# Substitutions in a helical minibinder against a blue copper domain protein

The target is a blue (type 1) copper domain-containing protein from Burkholderiales, with this sequence: MAALCAGLALAGGPASAQQAPSGTQLAEHVVTIEGMQFMPATLTVKRGDKVTWINKDLVPHTATAVSKAFDSGVIASGASWTYTVREEGSSAYVCLFHPTMQGTLIAQ

The starting design is a minibinder of 72 residues: NLSPEERRAEILRAARIMDRITNEEIALFQQKRDAARRGRSEEAAKYQRAVENLRRNRDLMRQRFAAELAAV

The two are predicted to dock like this:
């Protein structure tokens, strides 16, 4: 914790997040897969952010972009998969096992 | 209009997806039964809700495939 907090614990000021070279704050997002749905179904992120799909269902799922920009493979029950957003734009994705399950990742 | 080969391929793809969903339903139902037999009613209810969600998804998929294969 302290080892990964290099500068974080020392940087108490909120304005330090406004520095131009490091003004790109990389955020982490979660999509919960539960009830045969992606929650939220539409998620807005920035290029470089991380998105973690967490499968809370009792059957396996995938998060697979229609464009093939990303593909989780099988996310087993209780497992998760993390993607670092590479491309800007809107990416529709589906579960390949249950194709009526659909989501959209919007990268700004 | 689809060629006969293209129509056959679409029918086979639809069948494979529906078969996977059926196998998932069977497995979840067996887990529900097992939990109920052990007196784990909350766990059995969780499996029952999963079966119901899967059935709803299966019905939506069946409707989608029927519409796609009827379009000629």
């Amino acid at each position: 914790m302290a080892a990964l907090c290099a500068g974080l614990a020392l940087a108490g000021g909120p304005a330090s997040a406004q520095q131009a070279p490091s003004g790109t704050q990389l955020a982490e997002h979660v999509v919960t897969i539960e009830g045969m749905q992606f929650m939220p179904a539409t998620l807005t992120v920035k290029r470089g952010d991380k998105v973690t799909w967490i499968n809370k269902d009792l059957v396996p799922h995938t998060a697979t972009a229609v464009s093939k920009a990303f593909d989780s493979g099988v996310i087993a029950s209780g497992a998760s998969w993390t993607y670092t957003v590479r491309e800007e734009g809107s990416s529709a994705y589906v579960c390949l096992f249950h194709p009526t399950m659909q989501g959209t990742l919007i990268a700004q | 209009n689809l060629s006969p080969e293209e129509r056959r391929a679409e029918i086979l793809r639809a069948a494979r997806i529906m078969d996977r969903i059926t196998n998932e339903e069977i497995a979840l139902f067996q887990q529900k039964r097992d939990a109920a037999r052990r007196g784990r009613s909350e766990e059995a209810a969780k499996y029952q809700r999963a079966v119901e969600n899967l059935r709803r998804n299966r019905d939506l998929m069946r409707q989608r495939f029927a519409a796609e294969l009827a379009a000629v």

All structures here are predictions, and every binding outcome is computed from them rather than measured.

## The site

The binder sits against the target's loops, at G35 and M36, at L58 to P60, and at L96 to M101. Much of this surface is nonpolar, with H98 and T100 offering hydrogen-bonding groups.

In the starting design, helix 1 of the binder places I17 on the target's P99, R20 on F97, and L28 on L58 and V59. Its E24 rests on V59 and forms a hydrogen bond with H98.

From helix 2, K46 and Y47 meet the target's L58, N53 lies by G35, and L54 touches M36. The binder's N57 also touches M36 and hydrogen-bonds to T100. Farther along that helix, M61 covers P99 and T100, and R64 reaches T100.

Each trial makes one substitution in the binder and is compared with the best design so far, initially the starting design.

## Trial 1: L28F

L28F sends computed binding sharply down. Leucine at this helix 1 position fits against the target's L58 and V59, whereas the phenylalanine variant has no reliably predicted placement. Both side chains are hydrophobic, so the likely problem is size or shape: a rigid ring may not fit where a branched aliphatic group does.

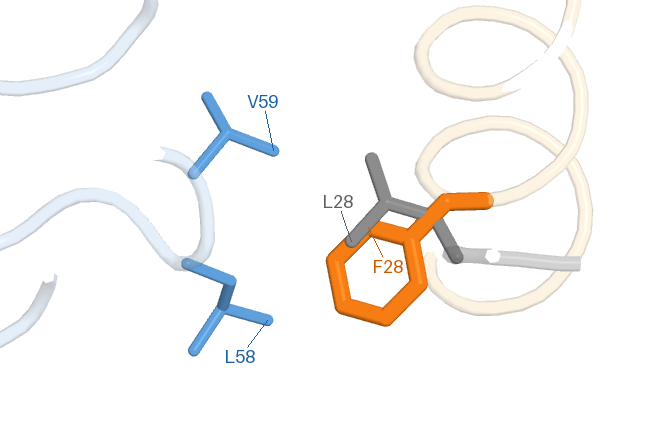
L28F, with the old side chain in gray, the new one in orange, and the target's L58 and V59 in blue. Each close-up shows one of several predicted models, with close polar atoms joined by dashes; the text goes by what most predictions agree on, which may be fewer bonds.

## Trial 2: M61D

M61D is expected to reduce affinity greatly. The methionine on helix 2 lies over the target's P99 and T100, and with aspartate the arrangement of the complex becomes uncertain. Burying a carboxylate against a proline ring probably strips it of water with little in return.

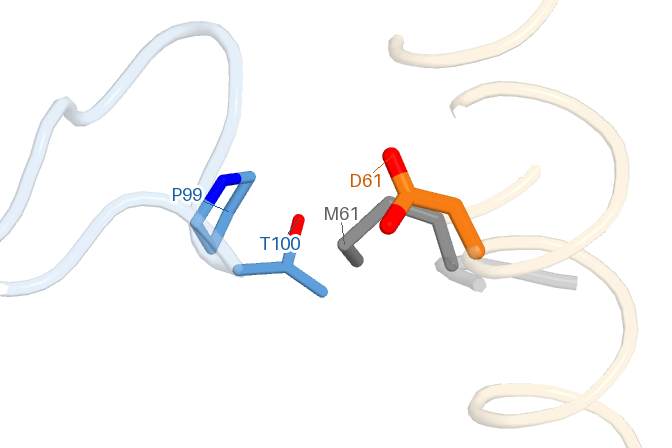
M61D laid onto the earlier design's pose, beside the target's P99 and T100.

## Trial 3: L60K

With L60K, computed binding drops steeply. This helix 2 leucine only grazes the target's T100, yet the lysine variant cannot be placed with confidence. So light a contact does not readily explain the loss, though a charge may be unwelcome at this edge of the interface.

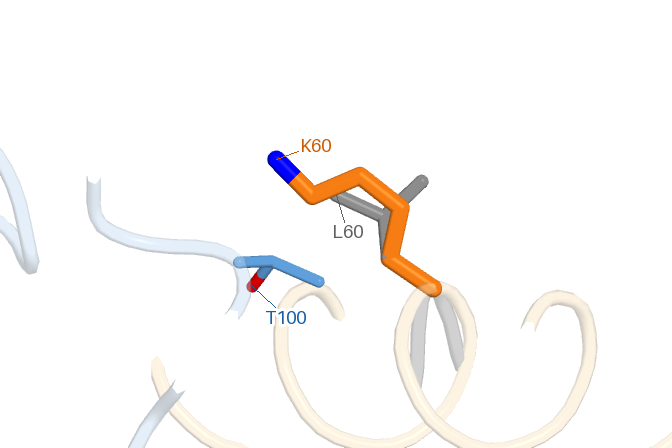
L60K superimposed on the earlier design's pose, with the target's T100.

## Trial 4: E24G

A large loss of predicted affinity follows E24G. The glutamate lies against the target's V59 and hydrogen-bonds to H98, and without it no dependable binding mode emerges. Glycine can supply neither side-chain interaction, and its flexibility may also loosen helix 1. The trial does not separate these effects.

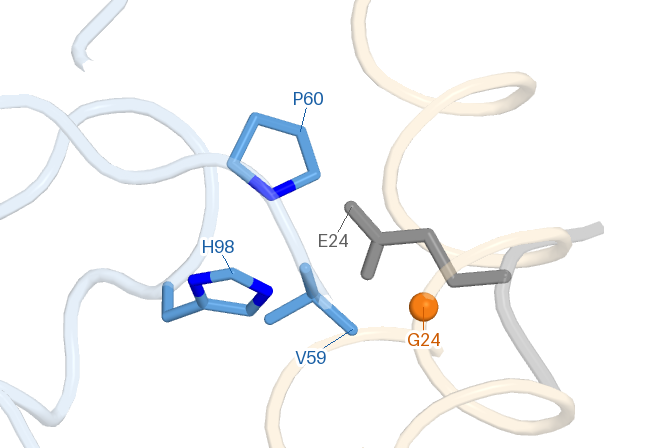
E24G with the target's V59, P60 and H98.

## Trial 5: L60G

L60G also takes computed binding far down. Leucine's faint contact with the target's T100 gives way to an uncertain complex. Glycine could destabilize helix 2, but lysine suits helices and also fares badly. The common factor may be the loss of a hydrophobic side chain.

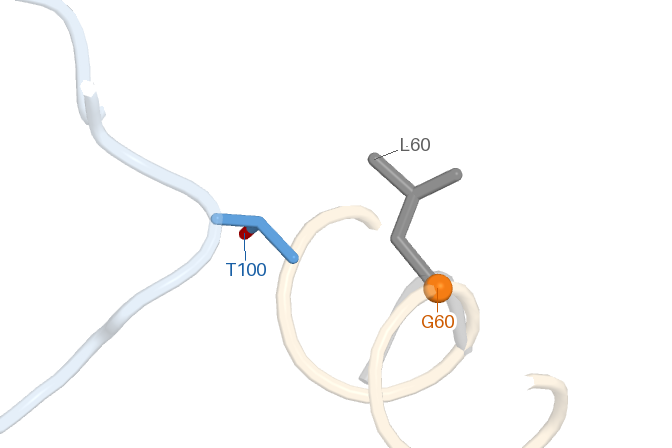
L60G overlaid on the earlier design's pose, near the target's T100.

## Trial 6: L28W

L28W is expected to weaken binding severely. Where leucine nestles against the target's L58 and V59, tryptophan leaves the binder without a convincing placement. Taken with L28F, this suggests that the patch has too little room for an aromatic ring.

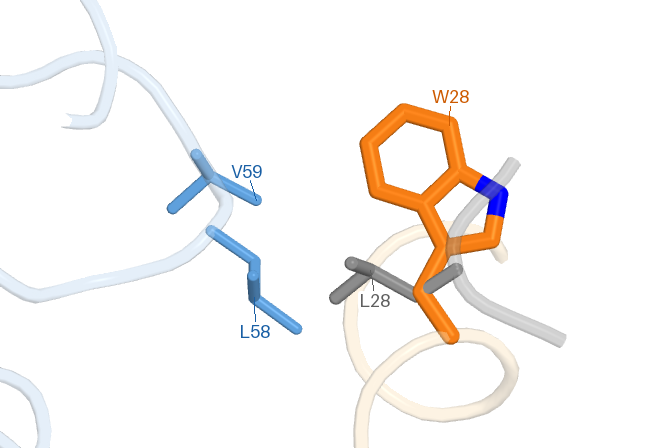
L28W next to the target's L58 and V59.

## Trial 7: R64P

Computed binding goes down with R64P. Arginine leans on the target's T100, while proline keeps no consistent contact with the target. Proline also lacks the backbone amide hydrogen that a helix relies on, so it may distort this part of helix 2.

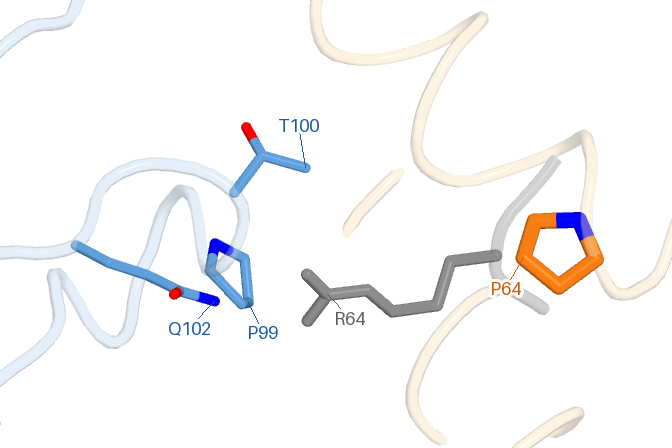
R64P with the target's P99, T100 and Q102.

## Trial 8: M18P

M18P produces a large fall in computed binding. The methionine has no lasting contact with the target, so lost contacts cannot explain why the variant has no reliable pose. Proline plausibly disrupts helix 1 next to the binder's I17 and R20, which do touch the target. The starting design remains the best design so far.

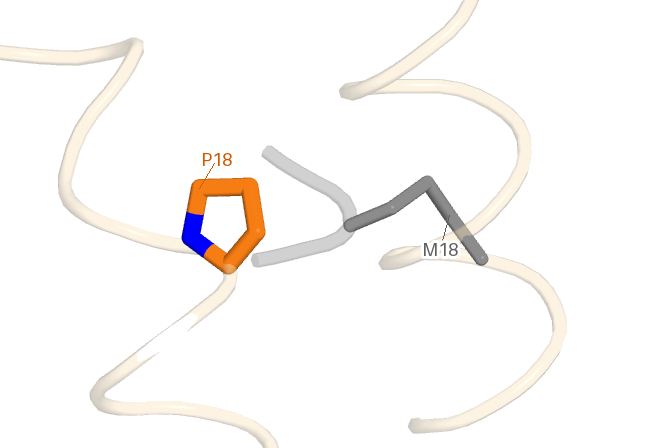
M18P, with no target residue near enough to be drawn.

## Trial 9: R64M

R64M is expected to enhance affinity. Arginine touches the target's T100, and methionine lies against both P99 and T100. Nearby, the binder's M61 gains contact with the target's H98, and its F65 with P99.

A flexible, uncharged side chain probably suits the proline ring and threonine methyl group better than one with a charged tip. R64M is carried forward in the best design so far.

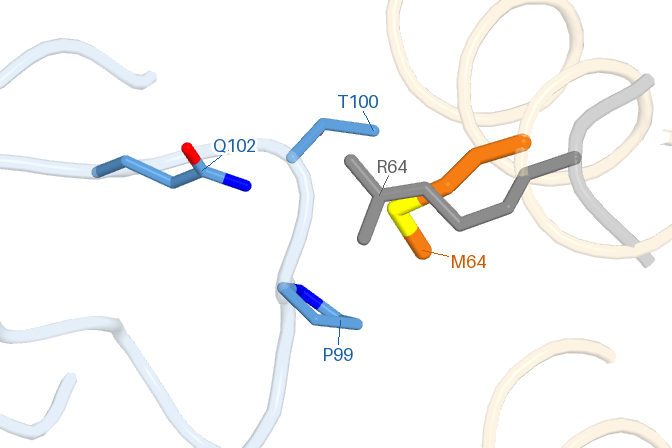
R64M with the target's P99, T100 and Q102.

## Trial 10: M61H

Adding M61H leaves computed binding about level. Histidine keeps methionine's contacts with the target's H98, P99 and T100 and adds a hydrogen bond to the T100 backbone, while the binder's F65 loses touch with P99. That loss, or the cost of partly burying a polar ring, may cancel the value of the new bond. The substitution is not kept.

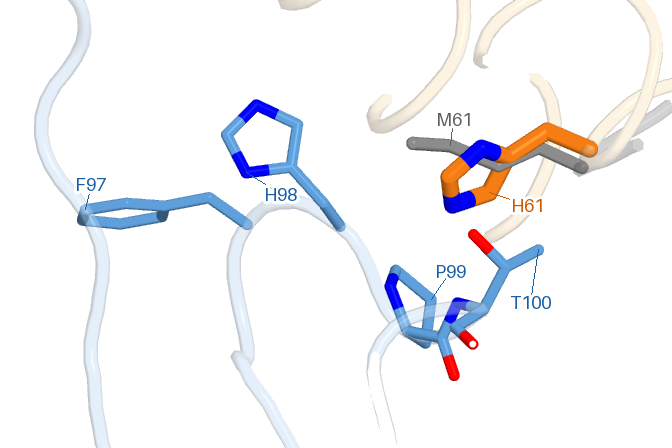
M61H beside the target's F97, H98, P99 and T100.

## Trial 11: M61V

Computed binding goes up when M61V is added to the R64M design. Valine retains the target's P99 and T100 but gives up methionine's contact with H98. Elsewhere, the binder's N57 now reaches H98 and its L60 settles onto T100, although F65 leaves P99.

The shorter side chain may let neighboring parts of helix 2 sit more snugly on the loop, which shows why contacts beyond the substituted residue are worth reading. M61V/R64M becomes the best design so far.

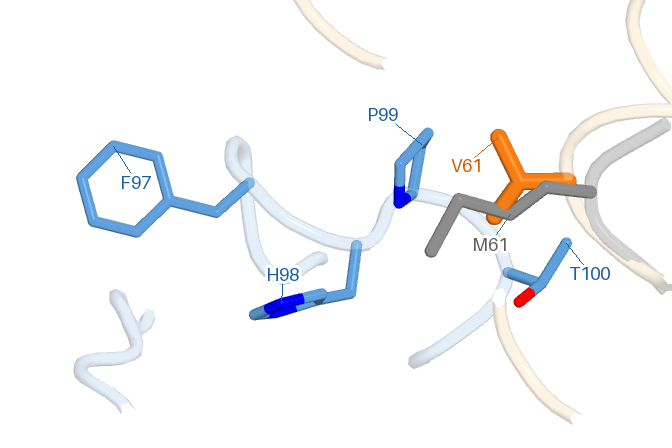
M61V beside the target's F97, H98, P99 and T100.

## Trial 12: V61L

V61L is expected to reduce affinity. Leucine touches the target's P99 and T100 just as valine does, but the binder's N57 loses H98 and its L60 loses T100. These are the contacts that appeared with valine, supporting the idea that a longer side chain holds its neighbors off the target. Valine stays.

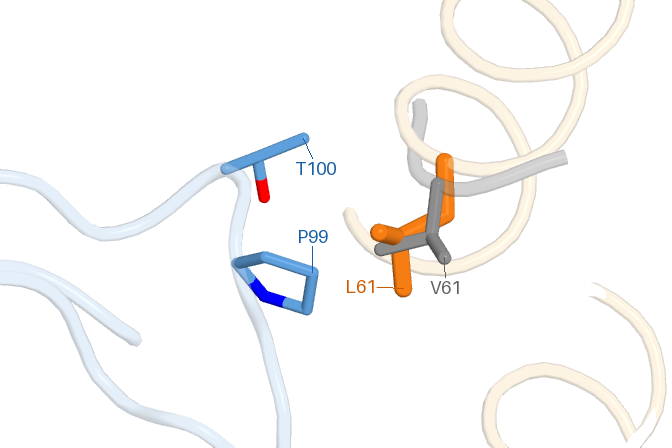
V61L with the target's P99 and T100.

## Trial 13: L60M

L60M makes little difference to predicted affinity. Methionine rests on the target's T100, as leucine does in the best design so far. Alongside the lysine and glycine results, this suggests that position 60 needs hydrophobic bulk more than an exact shape, although those variants were made from the starting design. Leucine is retained.

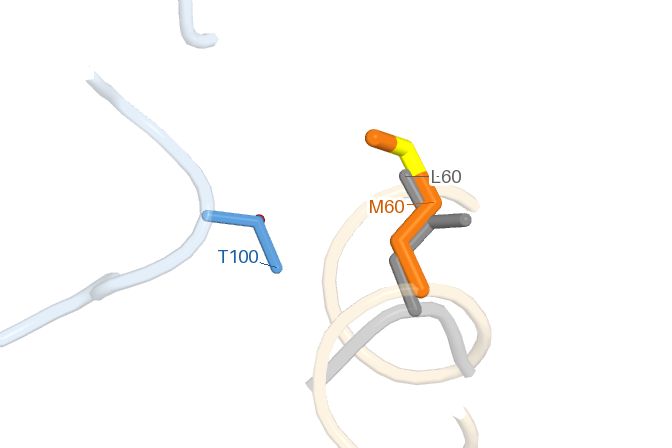
L60M next to the target's T100.

## Trial 14: N53M

Computed binding holds roughly steady with N53M. In the best design so far, this helix 2 asparagine only brushes the target's G35 and M36. Methionine makes fuller contact with both and extends to the target's D57, but the binder's L60 comes off T100. The gain at one part of the helix may be offset by the loss at another, and N53 is kept.

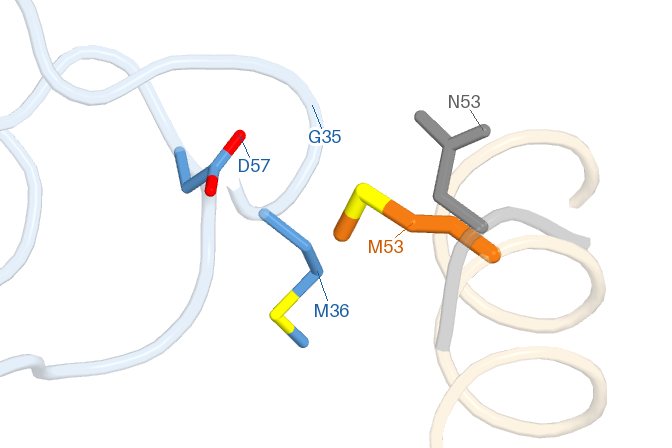
N53M with the target's G35, M36 and D57.

## Trial 15: R20W

R20W is expected to cut affinity by a wide margin. The helix 1 arginine lies against the target's F97, whereas the tryptophan variant yields no trustworthy pose. Arginine can bend to lay its long chain or flat tip on an aromatic ring. Tryptophan can pair with rings too, but may be too broad and rigid for this spot.

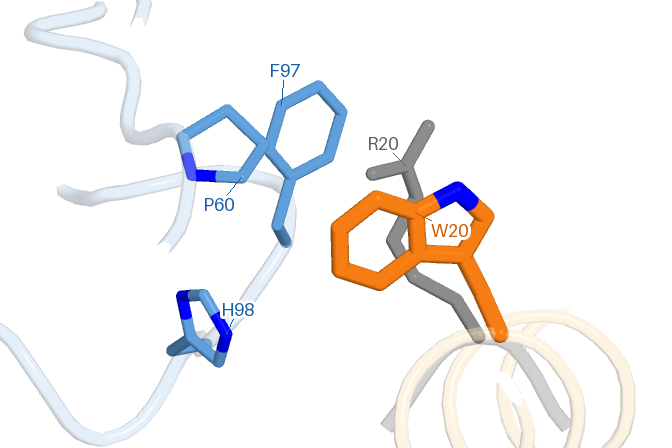
R20W laid onto the earlier design's pose, with the target's P60, F97 and H98.

## Trial 16: I17E

With I17E, computed binding falls sharply. Isoleucine on helix 1 gives the target's P99 a nonpolar partner, and with glutamate the binder's position is no longer well defined. As with M61D, a negative charge probably fits poorly against this proline.

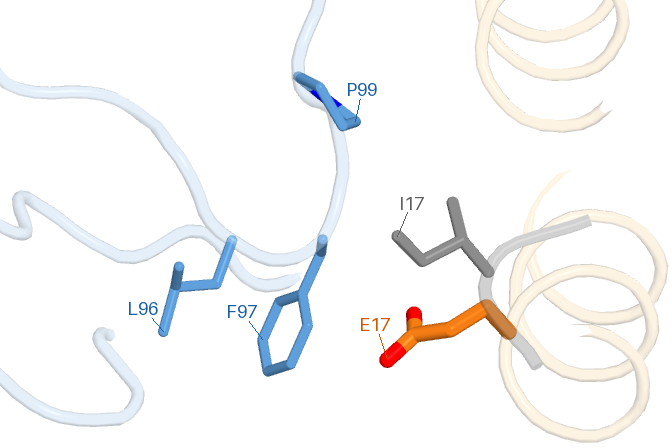
I17E near the target's L96, F97 and P99.

## The best design overall

The highest-ranked variant is M61V/R64M, with computed binding far above that of the starting design.

Its sequence is: NLSPEERRAEILRAARIMDRITNEEIALFQQKRDAARRGRSEEAAKYQRAVENLRRNRDLVRQMFAAELAAV

Its interface is predicted with confidence. The binder's V61 and M64 both cover the target's P99 and T100, with L60 alongside on T100. The hydrogen bonds from the binder's E24 and N57 remain, and its I21 and A50 touch the target's H98 and L58, respectively.

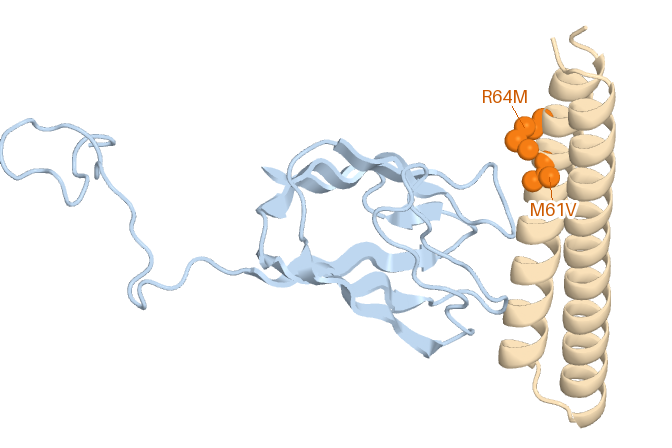
The whole final complex, with the target in pale blue, the binder in pale orange, and the M61V/R64M side chains as orange spheres.

## What this target wants from a binder

The predictions favor nonpolar side chains around the target's P99 and T100. On the binder, that means isoleucine at 17, leucine or methionine at 60, compact valine at 61, and methionine at 64. At 61, valine does better than either methionine or leucine, while histidine only matches methionine despite its added hydrogen bond.

Elsewhere, they favor keeping the binder's L28 against the target's L58 and V59, its R20 against F97, and its E24 hydrogen-bonded to H98. The binder's I21, K46, Y47, A50, L54 and N57 also form part of the modelled interface, but their preferences are untested. At 53, asparagine and methionine serve about equally.

The predictions argue against aromatic bulk at 20 or 28, acidic residues at 17 or 61, lysine at 60, glycine at 24 or 60, and proline within the helices at 18 or 64. Overall, they favor intact helices with side chains sized so that their neighbors can also reach the target's loops.